The target is a HYDIN/VesB/CFA65-like Ig-like domain-containing protein from Bdellovibrio.

Target sequence: MKALLFAFLTTLAVSSAHAEEINPVGGTEVIYMGLGSAPYNGTARGSLQLKNTGDQDITKIVWDIKGMGFSAQDNCPTVLKPGKSCQIFVTYWNTFAGPASGTLLVWTSDKNYRVNLSAYGQEPIRPPNPPVPPRFP

Starting antibody Fv, with heavy (HC) and light (LC) chains each numbered sequentially: VH: EVQLAESGGGLVQPGGSLRLSCAASGFTFSNYDMHWVRQVTGNGLEWVSTIYRDGDTSYSDSVKGRFTVSRENAKNALFLQINGLRAGDTAVYYCARARIGGFYAFALWGRGTLVTVSS VL: DIQMTQSPSSLSASLGDRVTITCRASQTIDIFLNWYQQKPGKAPKLLIYGASNLQIGVPSRFSGSGSGTDFTLTISSLQPEDFATYYCQQDDLDYSITFGQGTRLEIK

Modelled complex:
Amino acid sequence: MKALLFAFLTTLAVSSAHAEEINPVGGTEVIYMGLGSAPYNGTARGSLQLKNTGDQDITKIVWDIKGMGFSAQDNCPTVLKPGKSCQIFVTYWNTFAGPASGTLLVWTSDKNYRVNLSAYGQEPIRPPNPPVPPRFP
Amino acid sequence: EVQLAESGGGLVQPGGSLRLSCAASGFTFSNYDMHWVRQVTGNGLEWVSTIYRDGDTSYSDSVKGRFTVSRENAKNALFLQINGLRAGDTAVYYCARARIGGFYAFALWGRGTLVTVSS
Amino acid sequence: DIQMTQSPSSLSASLGDRVTITCRASQTIDIFLNWYQQKPGKAPKLLIYGASNLQIGVPSRFSGSGSGTDFTLTISSLQPEDFATYYCQQDDLDYSITFGQGTRLEIK
Repeated sequence: MKALLFAFLTTLAVSSAHAEEINPVGGTEVIYMGLGSAPYNGTARGSLQLKNTGDQDITKIVWDIKGMGFSAQDNCPTVLKPGKSCQIFVTYWNTFAGPASGTLLVWTSDKNYRVNLSAYGQEPIRPPNPPVPPRFP
Repeated sequence: EVQLAESGGGLVQPGGSLRLSCAASGFTFSNYDMHWVRQVTGNGLEWVSTIYRDGDTSYSDSVKGRFTVSRENAKNALFLQINGLRAGDTAVYYCARARIGGFYAFALWGRGTLVTVSS
Repeated sequence: DIQMTQSPSSLSASLGDRVTITCRASQTIDIFLNWYQQKPGKAPKLLIYGASNLQIGVPSRFSGSGSGTDFTLTISSLQPEDFATYYCQQDDLDYSITFGQGTRLEIK
């Protein structure tokens, strides 16, 4: 049996984690990952969990991320052994308010994934009214 | 700024040893696999060794058993111990970092350090 | 090891020409092929990763194509700064990394 890779979606910090299990049989799988809202100059985050549910090693996990504001990191090992997992962590950094979209592409020795990313950048928070000048005698 | 800087090259007799160093700055060193690539004057590029962020290593067949790659993440440093040197090991040695995401496409290189093996 | 063979070994071209360099792998490497430019006395510069992805900061006149065993680097309109040696490099499957022998591009 060939290695089988499952991917799970999680959202970090401020939103409930949700996971989409990807059918491990077949070609490129499409996932949708909503990161939610990010404060102005703040971030929104999510993660994709890759789990080897097969009986073969997965020897190549490679990804590329595109889209303004989107970046990623991972903790994936050189070889993902049967039963083991790793994660790709996605961050959206809001420097322009409004809807944002991106794409995370993942290639492995087993199968490939396209993760359609979405996020929303909140408008800048208005500063409170300036302090009242000191009273004068 | 993101930089790699090699040192430790020099002139050595056949059968000798050198320890090459690569200092990294401007990025989280422990998150990246690190690589050594060499170039003989007038010839092409040859991958030498990789040390992965999980500590595994790989070597080209031409250096296996003679070269040892290591890293010290606390010092942002990559090392290559090169033993049993032969004339064919004469080259400029580069340290390199791949793009994040595991493509071993080397987007960051040092300027190289020259190793010369002569009798 | 996977052998990478570039063609041609050298070529001369004029400014504005369309230039094509090919790279052939001895076995399939899917899309795991990268292209570099190197000028004398300098470290290589990444142009294309994963067969067809343009590295940030690289001019759009550079493009890559191919998968499996046959890959192509194209410069759509040659500029003076493009005279250099070009290398392909595979990074697939067996944790071994190999470079092509290089293609020298010279001004005609």

All structures and effects described here come from a prediction model rather than measurement, and real binding may differ.

HC Arg99, in CDR-H3, forms a salt bridge with target Asp64. Does swapping HC Arg99 to Lys hold the target more firmly than the starting design does? Yes, the predicted grip is firmer. Lysine keeps the bridge, so the contacts leave the gain unexplained. This mutant becomes the working design.

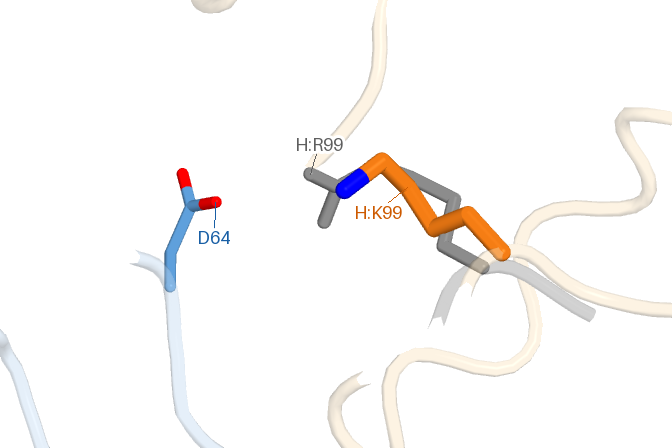
HC Arg99 to Lys beside target Asp64, with the old side chain gray, the new one orange and the target's residues blue. In every panel, a dashed line is a polar contact in that particular model; the text follows the consensus of the predictions, so the two can differ.

HC Phe103, in CDR-H3, rests against target Val62, Asp64 and Trp107. Is HC Phe103 to Met favourable or unfavourable? It is predicted to be unfavourable. Methionine keeps Val62 and Trp107 but misses Asp64, while the HC Lys99 bridge and the LC Phe32 contact with Val62 vanish. Those losses may explain the decline, and phenylalanine stays.

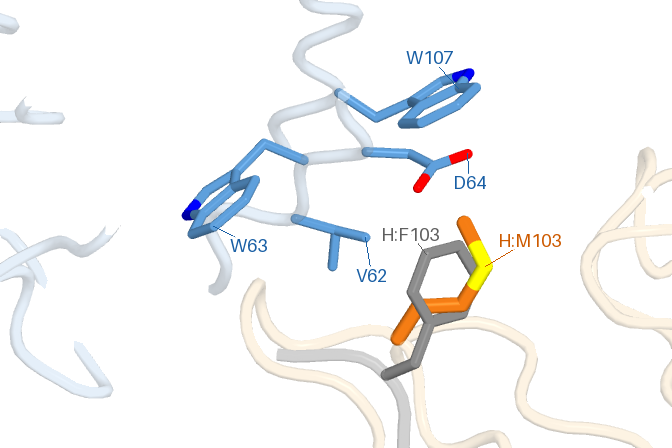
HC Phe103 to Met near target Val62, Asp64 and Trp107.

HC Ile100, in CDR-H3, lies against target Trp63, and LC Asn53, in CDR-L2, hydrogen-bonds to target Lys66. Do HC Ile100 to Tyr and LC Asn53 to Ser together weaken or strengthen binding? They weaken it in the model. Serine keeps the bond and tyrosine adds target Gln73, but the HC Lys99 bridge is lost, perhaps because the larger ring shifts the loop. Neither swap is kept.

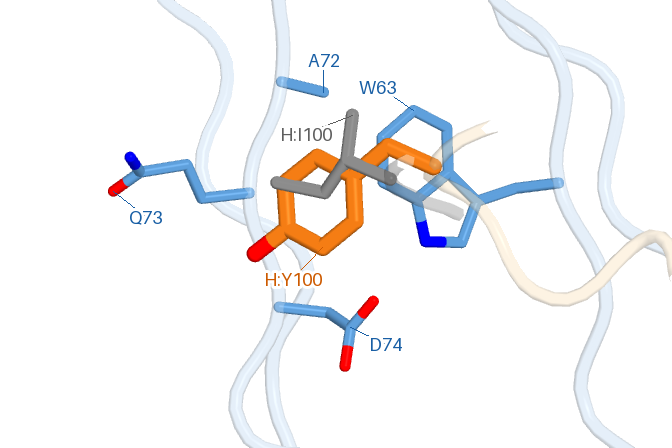
HC Ile100 to Tyr near target Trp63 and Gln73.

HC Tyr104, in CDR-H3, only grazes target Lys60, while LC Ile31, in CDR-L1, leans on target Trp107. Is binding lost with HC Tyr104 to Ser and LC Ile31 to Pro? No, a gain is predicted. Serine makes no lasting contact, and proline still meets Trp107. Proline may stiffen its loop against the indole ring, though either swap could be responsible. Both join the working design.

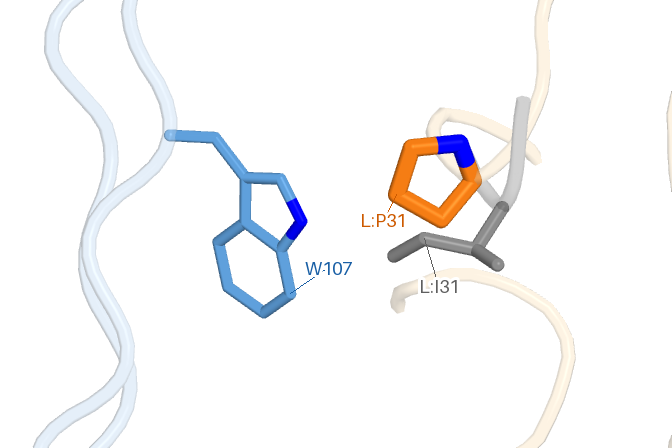
LC Ile31 to Pro beside target Trp107.

HC Ile100 contacts target Trp63, and nearby HC Gly102 brushes target Lys60, Ile61 and Val62. Does a mutant with HC Ile100 to Gly and HC Gly102 to Ser bind better than the working design? No, it is expected to be far poorer, and the model cannot place it reliably. The swaps flank HC Gly101, whose backbone bonds to Trp63 in the starting complex, so lost packing or an altered loop shape could be the cause. Both are dropped.

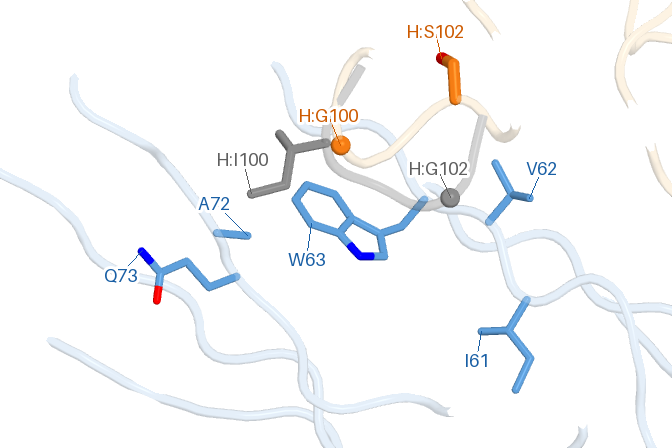
HC Ile100 to Gly and HC Gly102 to Ser, overlaid on the earlier pose, near target Ile61, Val62 and Trp63.

HC Tyr52, in CDR-H2, sits against target Thr78, and framework LC Tyr49 both touches and hydrogen-bonds to target Asp64. Do HC Tyr52 to Gln and LC Tyr49 to His leave the target more firmly bound? No, much less firmly, by prediction. Both keep their partners, and glutamine even adds a bond to Thr78. However, HC Phe103 leaves target Trp107 and LC Phe32 leaves target Lys60, suggesting that the smaller replacements unsettle the wider fit. The tyrosines stay.

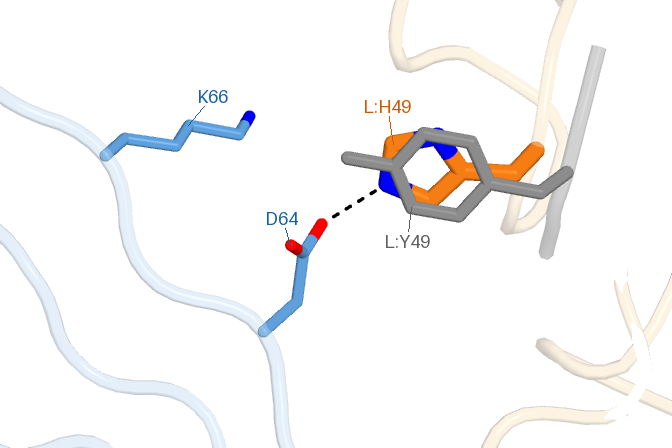
LC Tyr49 to His near target Asp64 and Lys66.

With HC Ile100 resting on target Trp63, is HC Ile100 to Tyr alone favourable or unfavourable? The model finds it unfavourable. Tyrosine keeps Trp63, reaches target Gln73 and hydrogen-bonds to the backbone of target Asp74. The added contacts do not account for a decline, and isoleucine remains.

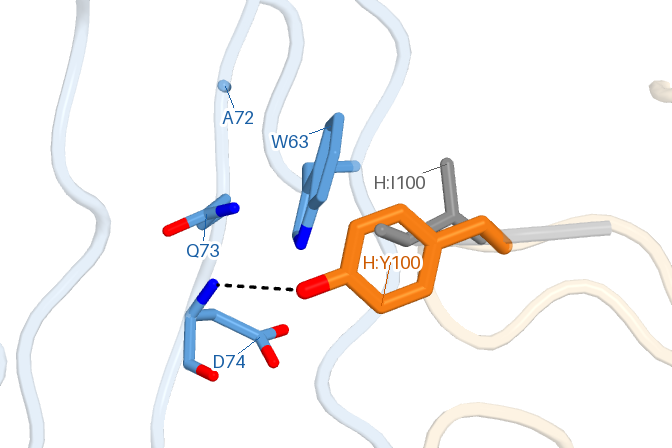
HC Ile100 to Tyr near target Trp63, Gln73 and Asp74.

HC Asn31, in CDR-H1, scarcely reaches target Gln73, and HC Phe103 covers target Val62 and Trp107. Do HC Asn31 to Tyr and HC Phe103 to Met weaken or strengthen binding? They strengthen predicted binding, and both enter the working design. Tyrosine settles against Gln73, and methionine adds target Asp64 to its partners. HC Asp56 and LC Tyr95 gain hydrogen bonds to target Thr78, while LC Asp91 loses one to target Lys60. Methionine's earlier showing hints that the tyrosine's extra reach helps, but the background has changed, so the credit is uncertain.

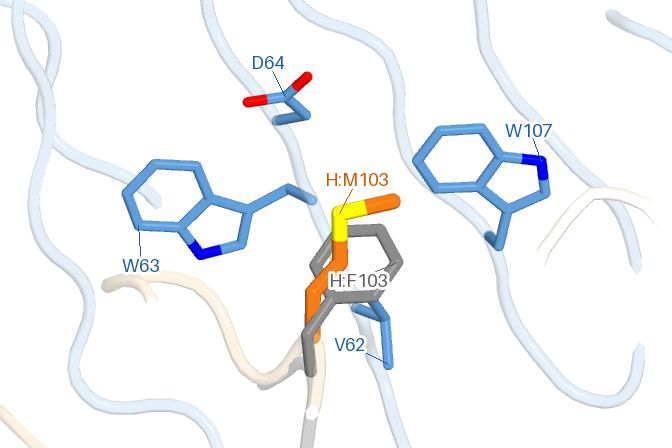
HC Phe103 to Met near target Val62, Asp64 and Trp107.

HC Ile100 now touches target Trp63 and Gln73. LC Tyr95, in CDR-L3, contacts target Thr59 and Lys60 and bonds to the backbone of target Thr78. Is binding lost with HC Ile100 to Tyr and LC Tyr95 to Phe? Yes, predicted binding falls sharply. HC Tyr100 keeps both partners. Phenylalanine, lacking a hydroxyl, lies against Thr59, Thr78 and Val79 without the hydrogen bond, and HC Asp56 also loses its bond to Thr78. These losses may contribute, and neither swap is kept.

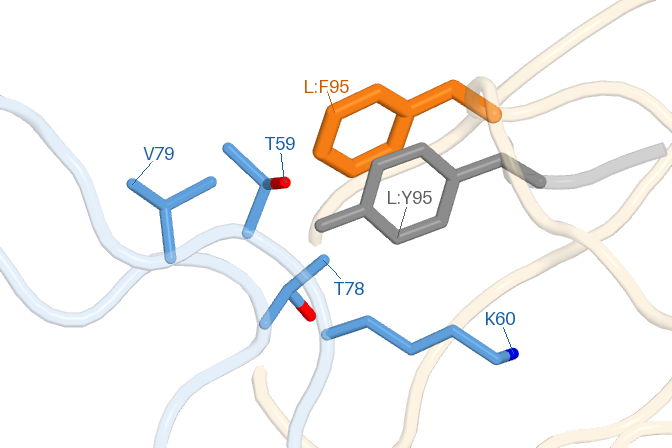
LC Tyr95 to Phe near target Thr59, Lys60, Thr78 and Val79.

In this working design, where HC Ile100 spans target Trp63 and Gln73, does HC Ile100 to Tyr alone make a better binder? No, a much poorer one is predicted. The ring trades Gln73 for target Asp64, which HC Met103 no longer touches. The site probably suits a compact side chain, so isoleucine stays.

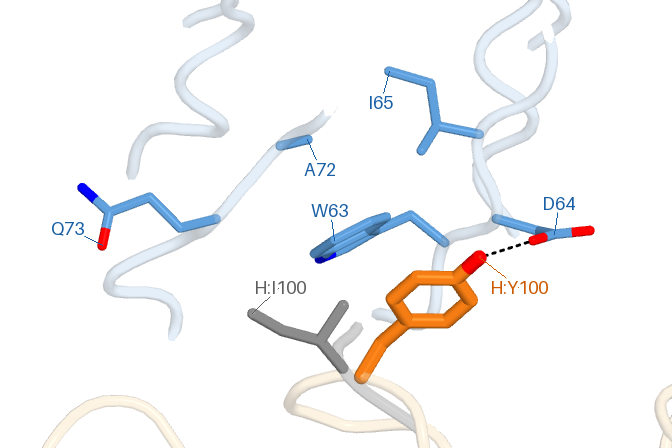
HC Ile100 to Tyr near target Trp63, Asp64 and Gln73.

HC Asp54, in CDR-H2, nestles against target Pro77 and Thr78 and bonds to both the backbone and side chain of Thr78. LC Tyr49 bonds to target Asp64. Do HC Asp54 to Thr and LC Tyr49 to Arg hold the target more firmly? No, the modelled hold is far weaker. Arginine forms a salt bridge with Asp64, but HC Met103 loses that residue, and threonine merely skims the target loop. Losing the carboxylate's two bonds is a likely contributor. Both swaps are discarded.

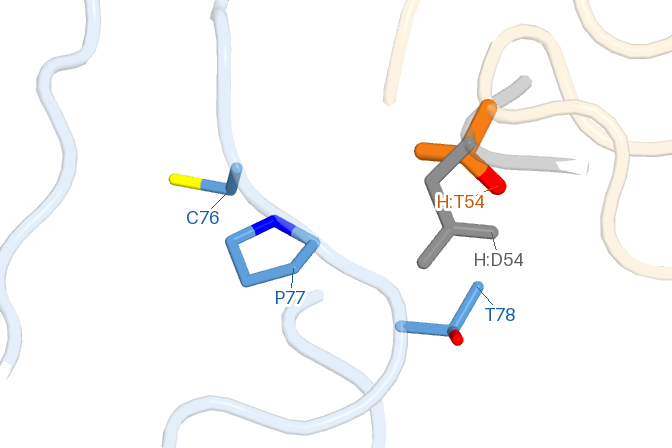
HC Asp54 to Thr near target Cys76, Pro77 and Thr78.

HC Phe106, in CDR-H3, has no stable target contact, while HC Ile100 meets target Trp63 and Gln73. Are HC Ile100 to Tyr and HC Phe106 to Leu favourable or unfavourable? They are computed to be strongly unfavourable. Leucine also stays clear of the target. Tyrosine adds a bond to the target Asp74 backbone, but HC Tyr31, HC Asp54 and HC Asp56 all lose contacts, which may outweigh gains elsewhere. The working design is unchanged.

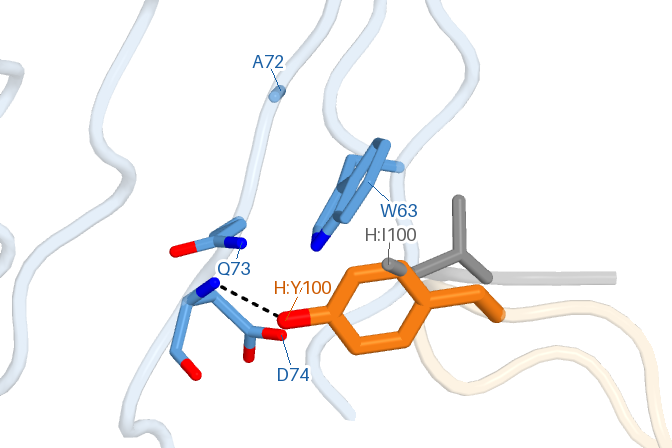
HC Ile100 to Tyr near target Trp63, Gln73 and Asp74.

HC Ile100 still contacts target Trp63 and Gln73, and LC Asn53 bonds to target Lys66. On this background, do HC Ile100 to Tyr and LC Asn53 to Ser weaken or strengthen binding? They are expected to weaken it. Serine retains its bond and tyrosine reaches the target Asp74 backbone, but HC Tyr31 again leaves Gln73, possibly crowded out, and CDR-H2 loses contacts with target Pro77 and Thr78. Neither swap is adopted.

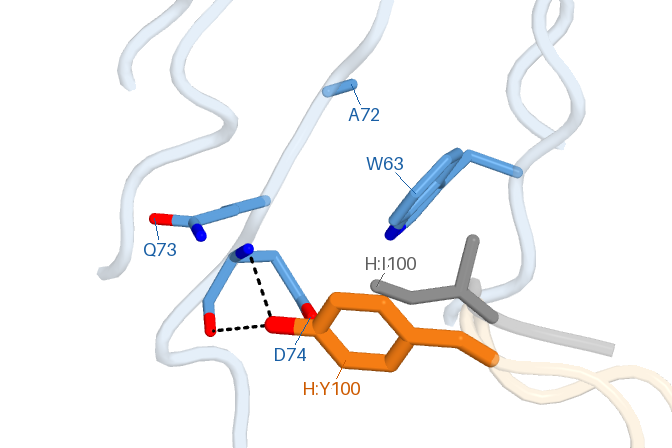
HC Ile100 to Tyr alongside target Trp63, Gln73 and Asp74.

HC Thr57, in CDR-H2, makes no consistent target contact, unlike HC Ile100 on target Trp63 and Gln73. Is binding lost with HC Thr57 to Ile and HC Ile100 to Tyr? Yes, the model shows a steep decline. HC Ile57 gains no partner. Tyrosine abandons both of its predecessor's partners to bond with target Asp64, apparently displacing HC Met103 from it. Both swaps are set aside.

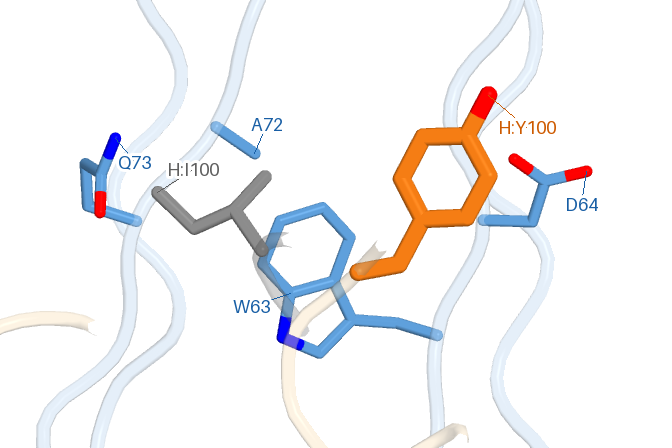
HC Ile100 to Tyr near target Trp63, Asp64 and Gln73.

HC Asp54 bonds twice to target Thr78, whereas LC Asp92, in CDR-L3, is only just in reach of target Lys60. Do HC Asp54 to Asn and LC Asp92 to Ser make a better binder? No, the mutant is predicted to be poorer. Serine's backbone bonds to Lys60, but asparagine loses both Thr78 bonds. As it resembles aspartate in size, the carboxylate itself may matter, though the paired swap leaves this open. Neither is kept.

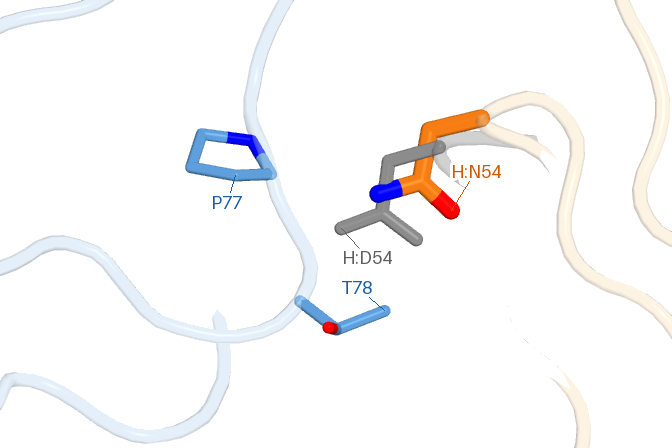
HC Asp54 to Asn near target Pro77 and Thr78.

The best design, predicted to bind far better than the start, carries HC Asn31 to Tyr, HC Arg99 to Lys, HC Phe103 to Met, HC Tyr104 to Ser and LC Ile31 to Pro: VH: EVQLAESGGGLVQPGGSLRLSCAASGFTFSYYDMHWVRQVTGNGLEWVSTIYRDGDTSYSDSVKGRFTVSRENAKNALFLQINGLRAGDTAVYYCARAKIGGMSAFALWGRGTLVTVSS VL: DIQMTQSPSSLSASLGDRVTITCRASQTIDPFLNWYQQKPGKAPKLLIYGASNLQIGVPSRFSGSGSGTDFTLTISSLQPEDFATYYCQQDDLDYSITFGQGTRLEIK

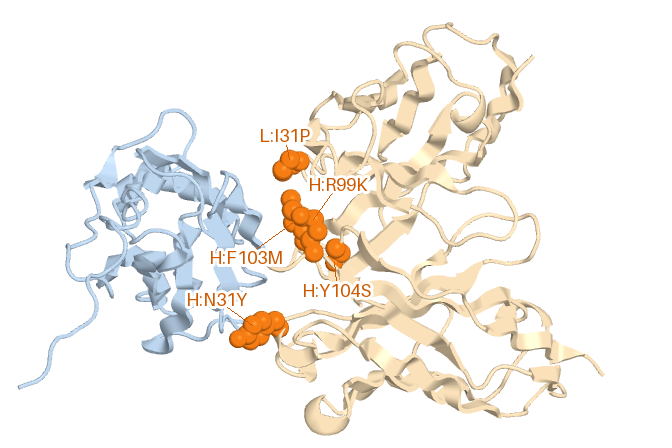
The final complex, with the target pale blue, the binder pale orange and the changed side chains as orange spheres.

On the target's strands, the predictions favour compact, hydrophobic HC Ile100 against Trp63 and Gln73, HC Gly101 bonding to the Trp63 backbone, and nonpolar cover for Trp107 from HC Met103, LC Pro31 and LC Phe32. HC Tyr31 adds a ring against Gln73. The target's Asp64, Lys66 and Asp74 take polar or charged partners in LC Tyr49, LC Asn53 and HC Arg53, respectively. Lysine is preferred to arginine at HC 99, although its bridge is absent from the final interface.

On the target's loops, the predictions favour surrounding Thr78 with the ring of HC Tyr52 and hydrogen bonds from HC Asp54, HC Asp56 and LC Tyr95. They most clearly disfavour tyrosine at HC 100, even when it adds contacts. On the weaker evidence of paired swaps, they also argue against altering the residues flanking HC Gly101 or replacing HC Tyr52, HC Asp54, LC Tyr49 or LC Tyr95.